Client: The target is phosphopantetheine adenylyltransferase from Micrococcales: MNRAVCPGSFDPLHNGHIEVIGRAARLFDEVLVAVSTNYAKNYRFSGEERIAFCVDGLAHLPNIRVVPMGAGLLADFCRENGATALVKGLRSSLDFDYELPMATMNRHLAAVETVFLPTGTDFAHVSSTLLKEVAALGGDIRPFVPDAVLRRLNPSAGDGSADADVEEAATDVDGTAGGTP

The starting minibinder is: GGEKSYEEMDEIERRLYDAAERLFDYLEEVKDREDVDDEILDLLDEKYDEFAQFEVAPLPDWLGEEKDEIREFVVEYILRFIERFKKEVERRRR

In silico complex, binder last:
């Protein structure tokens, strides 16, 4: 069993994360999506919410499992879960310069290799920080997030658009409703 | 769980705590700066998660005698990261 870990805050999960995790899922027999908990961080969403985002947003991938990751070493988490690889997305060469020493450490601690997957150009500008700011200002984040995240960051936009699609044959109204919160 | 007071720490544990405090102070400074772009904030957010694992949890027992060697590495890594990253932030502002 070749098992990889994709760690992150996922606060919230966005389509850039999903793209990288999806590519990891094609390379490994199983991928653990490890949702980190860090008491020193001010998360926008609870750990339970962030796990739920990942479960919903990654449901199309049959070989992933969403798991909480508590305090402790990432290397220890990998060892306990039988993972031989960490997968991280890279947005730029700056990321790589700061990732390499920790990749070397994790290999020493747990014999886990770090695999870097470049983020696709369509999502190079997507970040959880930017999405929260854009949503707070009323901007349209629908192209960048799964429906579960959209409903939490913009409740009026997500309030039935996915479910209303079942009714849309008679209700092209959802396209014209202008459901501004 | 796993908490020690600063006075209960040995020398290398204190150095790790002090280095992590310098990192948190720098992160707070950068988070308040509106001229720092999202790439920098995202990188800091990711590195914050990685470093916090060493501050907030005891090193696991399976490391055995390597615990102090790991703490030394992390201290040096944090300090180098802070210095290199400050230079990169200032370079991008020019």
């Amino acid at each position: 069993m070749n098992r990889a870990v994709c760690p992150g805050s996922f606060d919230p999960l966005h389509n850039g994360h999903i793209e990288v995790i999806g590519r990891a899922a094609r390379l490994f027999d199983e991928v653990l999506v490890a949702v980190s908990t860090n008491y020193a961080k001010n998360y926008r969403f609870s750990g339970e919410e962030r796990i739920a985002f990942c479960v919903d947003g990654l449901a199309h991938l049959p070989n992933i499992r969403v798991v909480p990751m508590g305090a402790g070493l990432l290397a220890d988490f990998c060892r306990e879960n039988g993972a031989t690889a960490l997968v991280k997305g890279l947005r730029s060469s700056l990321d790589f310069d700061y990732e390499l020493p920790m990749a070397t450490m994790n290999r020493h601690l747990a014999a886990v290799e770090t695999v870097f997957l470049p983020t696709g150009t369509d999502f190079a500008h997507v970040s959880s920080t930017l999405l929260k700011e854009v949503a707070a200002l009323g901007g349209d984040i629908r192209p960048f997030v799964p429906d579960a995240v959209l409903r939490r960051l913009n409740p009026s936009a997500g309030d039935g658009s996915a479910d209303a699609d079942v009714e849309e044959a008679a209700t092209d109204v959802d396209g014209t409703a202008g459901g501004t919160p | 769980g796993g908490e020690k007071s600063y006075e209960e720490m040995d020398e290398i544990e204190r150095r790790l705590y002090d280095a992590a405090e310098r990192l948190f102070d720098y992160l707070e400074e950068v988070k308040d700066r509106e001229d720092v772009d999202d790439e920098i904030l995202d990188l800091l957010d990711e590195k914050y998660d990685e470093f916090a694992q060493f501050e907030v949890a005891p090193l696991p027992d399976w490391l055995g005698e390597e615990k102090d060697e790991i703490r030394e590495f992390v201290v040096e890594y944090i300090l180098r990261f802070i210095e290199r990253f400050k230079k990169e932030v200032e370079r991008r502002r020019r």

Consultant: All structures and binding outcomes here are computed predictions, and none has been measured.

Client: What's the binding outcome of Y77L?

Consultant: A large predicted improvement, so this variant becomes the baseline. In binder helix 3, Y77 hydrogen-bonds to the backbone of target Y98 and rests against target P101 and M102. Leucine keeps only the P101 contact, while binder E46 gains a salt bridge to target R91 and binder L41 meets target T129. The smaller side chain may let the whole binder settle better.

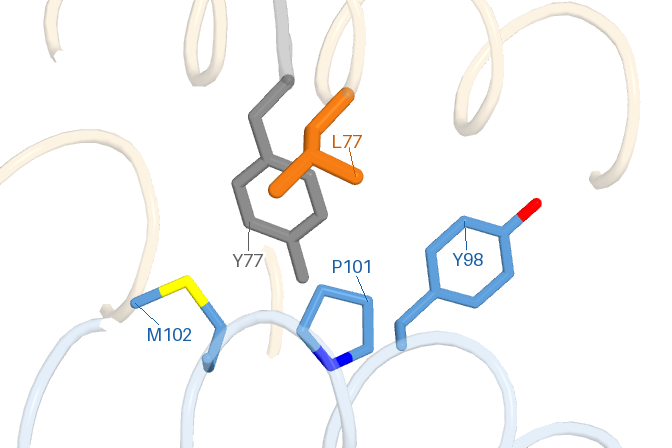
Y77L beside target Y98, P101 and M102, with the old side chain gray, the new one orange and target residues blue. Here and below, any dashes link polar atoms that lie close in one sampled model; some don't hold up in repeat predictions, and the text doesn't count them.

Client: Is binding enhanced by the E3Y and A57T variant?

Consultant: No, predicted binding is diminished, and the baseline stays. Both swaps sit in binder loops. Position 3 has no lasting target contact either way, and threonine at 57 touches target G72 and L73 just as alanine does. These contacts don't explain the decline.

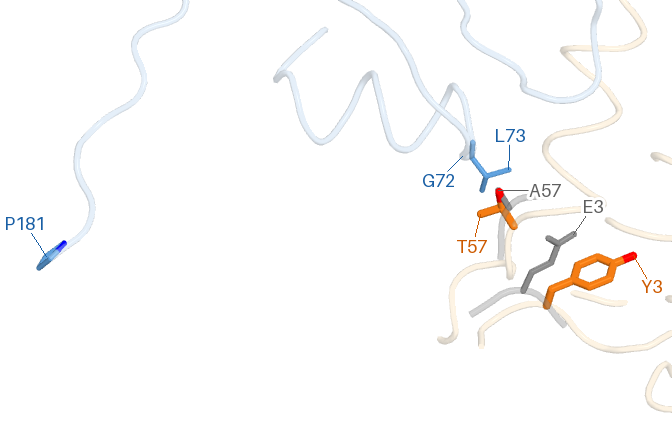
A57T and E3Y, shown with target G72, L73 and P181.

Client: Would E3K with F54E make the binder better?

Consultant: Probably not; it looks far worse in the prediction, and neither swap is kept. F54, in binder helix 2, nestles among target L73, M102, M105 and L109. The variant cannot be placed reliably on the target. Burying a charge in that hydrophobic patch is the likely cause, though F54E isn't tested apart from E3K.

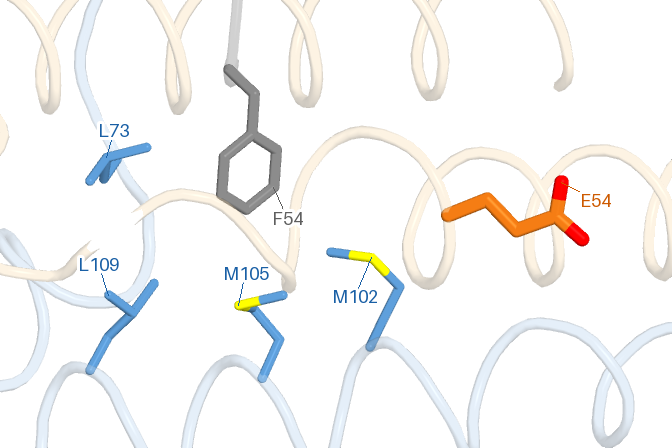
F54E laid onto the baseline's pose, among target L73, M102, M105 and L109.

Client: Does the E39Q variant bind more tightly or more loosely than the baseline?

Consultant: Much more loosely, by prediction, so E39 stays. This helix 2 glutamate only grazes target R91, whereas glutamine hydrogen-bonds to the backbone of target A124 and touches target H125. Losing a negative charge near R91 may matter, but the contacts don't account for so large a drop.

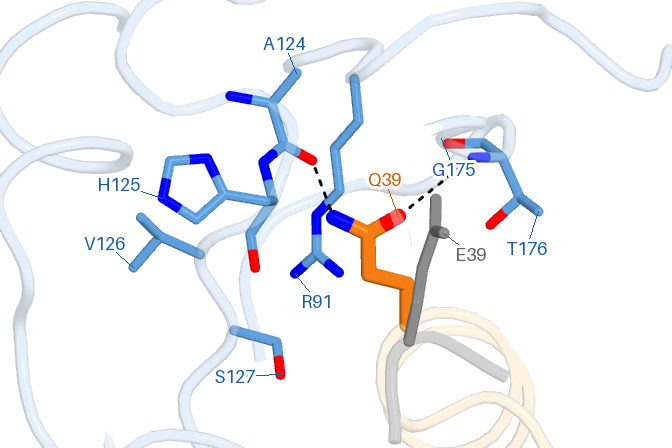
E39Q with target R91, A124 and H125.

Client: Are E50Y, Q53V and F81L together a help, a hindrance, or neither?

Consultant: A large predicted hindrance, so the baseline holds. In binder helix 2, tyrosine at 50 trades a salt bridge with target K88 for contact with target M102. Valine at 53 cannot make glutamine's hydrogen bond to the backbone of target L74, and shifts from target L73 to G72. In helix 3, position 81 still touches target Y98. The lost polar bonds may be costly, but no single swap can be blamed.

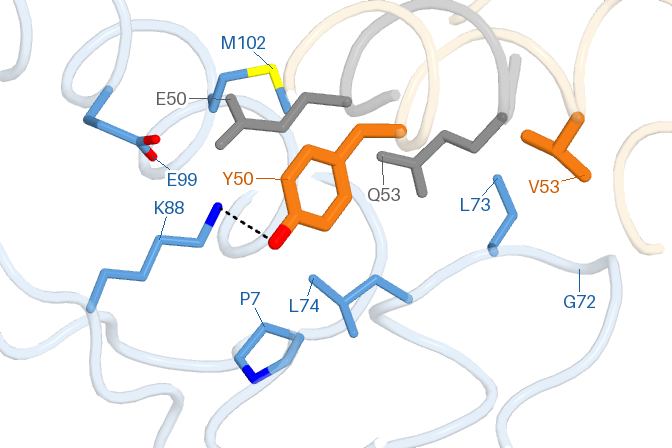
E50Y and Q53V near target G72, L73, L74, K88 and M102.

Client: Give a verdict on L77I: tighter, looser, or the same?

Consultant: Looser, as modelled, so leucine stays. Both side chains touch target P101, but with isoleucine, binder F73 loses that proline and binder K47 loses its salt bridge to target D95. Branching nearer the backbone may disturb how the helix sits.

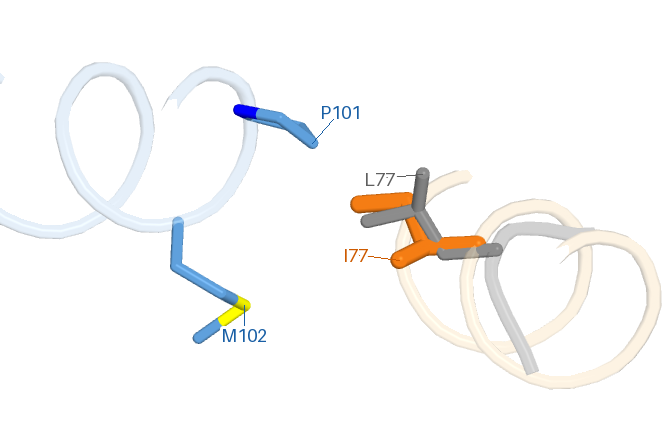
L77I beside target P101 and M102.

Client: What does F73L do to binding?

Consultant: No meaningful shift is predicted, and the baseline keeps F73. This helix 3 ring lies against target P101 and M105. Leucine retains only M105, which binder V74 now touches as well, so an aromatic ring seems dispensable here.

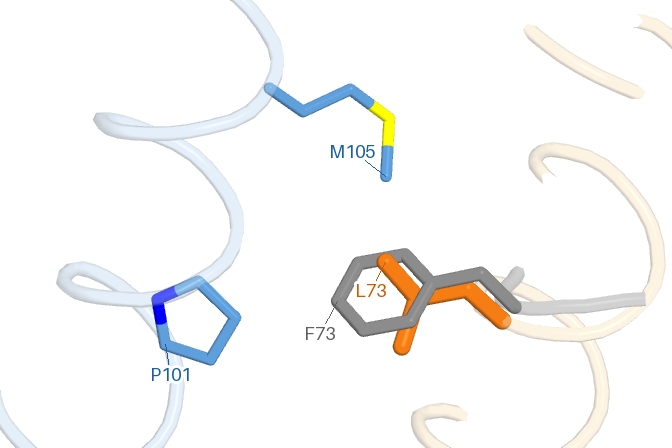
F73L beside target P101 and M105.

Client: Does K47R enhance binding?

Consultant: No, computed binding is diminished, so lysine stays. In binder helix 2, K47 forms salt bridges with target D95 and E99 and leans on target Y98. Arginine does the same but brings its positive charge close to target R91. That repulsion may contribute, as may the loss of contacts from binder F51 to target M102 and binder F54 to target M105.

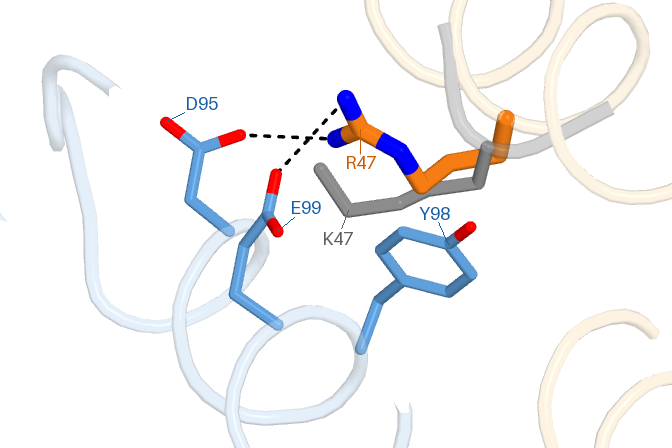
K47R with target D95, Y98 and E99.

Client: Would D38Y, D42Y and E66T make the binder better?

Consultant: Probably not; the prediction is far worse, with no dependable bound arrangement, and all three are dropped. In the baseline's helix 2, D38 touches target T129 and L130, while D42 hydrogen-bonds to target S127, T129 and the backbone of S128. In helix 3, E66 hydrogen-bonds to target H108. Aspartate suits the start of a helix, such as the target's at S128, and bulky tyrosine probably can't replace it, though the swaps aren't separated.

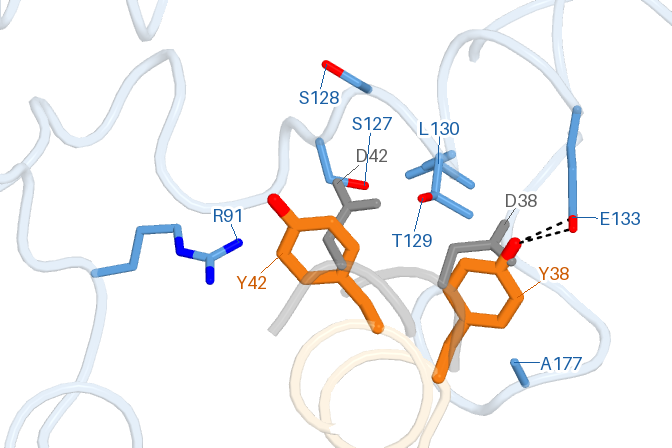
D42Y and D38Y near target S127, S128, T129, L130 and E133.

Client: Does L77W bind more tightly or more loosely than the baseline?

Consultant: More loosely, the predictions say, so leucine remains. Tryptophan keeps target P101 and adds M102, but binder K47 loses its bridge to target D95 and binder F54 leaves target L109. Like tyrosine, a large ring here may prop the surfaces apart.

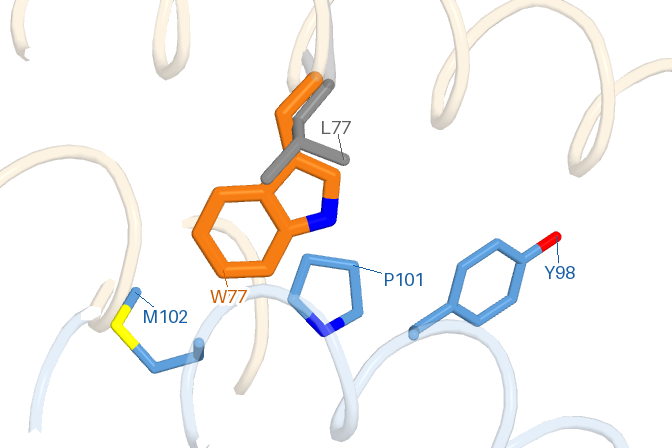
L77W beside target Y98, P101 and M102.

Client: Is D49G a help, a hindrance, or neither?

Consultant: A hindrance to predicted binding, and it isn't kept. Binder D49 hydrogen-bonds to target S9 and N38 and pairs with the positive charge of target K41. Glycine gives up all of that and merely brushes target Y39. Its flexibility may also weaken helix 2.

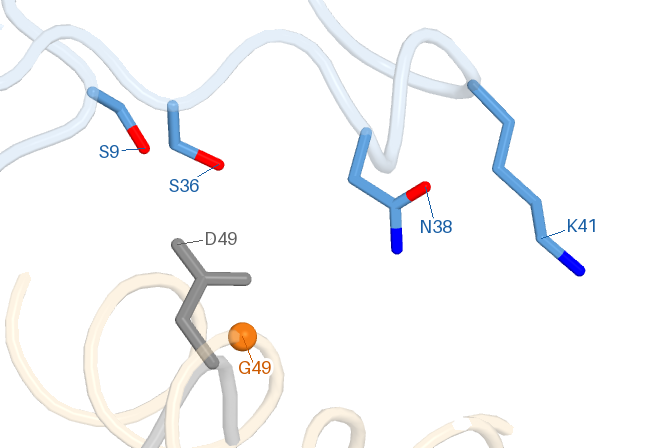
D49G with target S9, S36, N38 and K41.

Client: Your verdict on Q53N, W62R and E72K: tighter, looser, or the same?

Consultant: Looser, as computed, so the baseline stands. The shorter asparagine at 53 touches target A71 instead of L73 and loses the bond to the backbone of target L74. In the binder loop, arginine at 62 gives up tryptophan's contact with target L109 for a salt bridge to target D76, but sits near positively charged target R79. Position 72, in helix 3, stays clear of the target. Either of the first two swaps could plausibly be responsible.

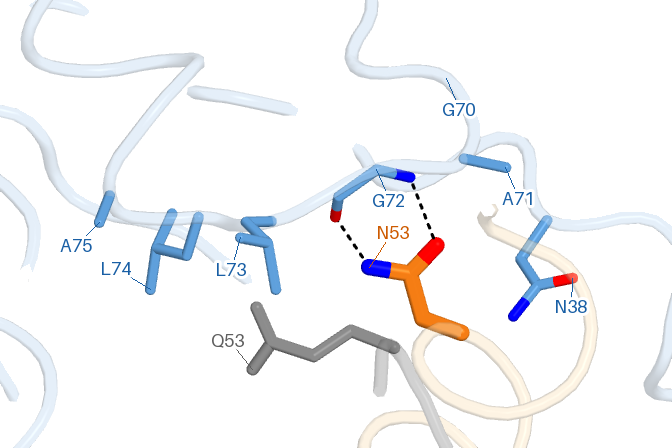
Q53N near target A71, G72, L73 and L74.

Client: What's the binding outcome of F24L, E50M and E55R?

Consultant: A predicted improvement, and all three enter the baseline. Methionine at 50 gives up the salt bridge to target K88, but escapes the like charge of target E99 and lies against target Y98 and M102. Position 24, in binder helix 1, touches target A40 either way. Position 55, in helix 2, goes from no steady contact to skimming target N38 and A40. A flexible hydrophobic side chain at 50 is a plausible explanation, but no variant isolates it.

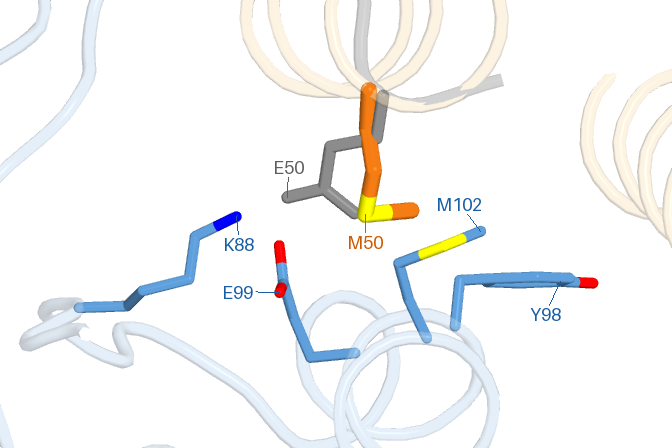
E50M among target K88, Y98, E99 and M102.

Client: Is binding enhanced by I40L with R84I?

Consultant: No, it is predicted to be essentially unaltered, and neither is carried forward. In binder helix 2, position 40 loses a marginal contact with target L94. In helix 3, isoleucine at 84 loses arginine's salt bridge to target D97 and hardly reaches target L94 and Y98. That suggests the bridge is not essential.

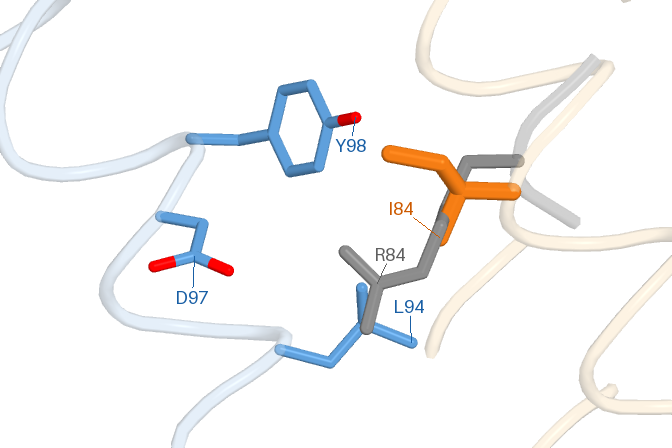
R84I with target L94, D97 and Y98.

Client: Would R55Y with F85M make the binder better?

Consultant: Probably, yes; predicted binding improves, and both are kept. Tyrosine at 55 only grazes target A40, much as arginine does, and methionine at 85, in helix 3, keeps phenylalanine's contact with target L94. Those contacts explain little. Elsewhere, binder K47, A57 and P60 pick up target Y98, A71 and L73 respectively, while a few other contacts go, so the benefit may be indirect.

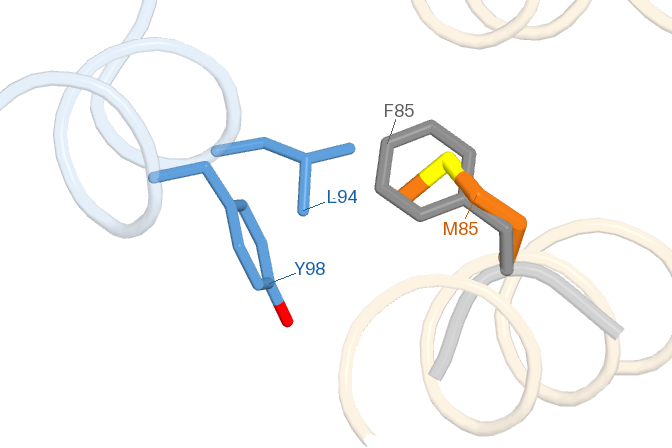
F85M beside target L94 and Y98.

Client: Which design is best overall?

Consultant: That last variant, whose predicted binding is far better than the start's. It carries F24L, E50M, E55Y, Y77L and F85M: GGEKSYEEMDEIERRLYDAAERLLDYLEEVKDREDVDDEILDLLDEKYDMFAQFYVAPLPDWLGEEKDEIREFVVELILRFIERMKKEVERRRR

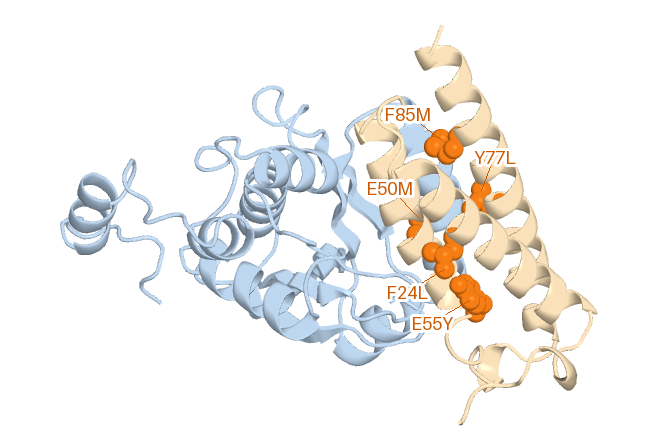
The final complex, with the target pale blue, the binder pale orange and side chains that differ from the start as orange spheres.

Client: What does this target want from a binder?

Consultant: The predictions favor a hydrophobic face on binder helices 2 and 3. M50, F51, F54, I70, F73, L77 and F81 cover target L73, Y98, P101, M102 and M105, with binder M85 on target L94. Shape seems to count for more than bulk: leucine beats tyrosine, tryptophan and isoleucine at 77, while 73 accepts leucine or phenylalanine.

Around that face, they favor matched polar side chains. Single swaps support binder glutamate at 39, lysine at 47 between target D95 and E99, and aspartate at 49 by target K41. Combined swaps suggest, less firmly, keeping binder D42 at target S127 and T129, binder Q53 at the backbone of target L74, and binder W62 on target L109.

They disfavor glutamine at 39, arginine at 47 and glycine at 49, and probably also a charge at 54, bulky rings at 38 and 42, and shorter side chains at 53.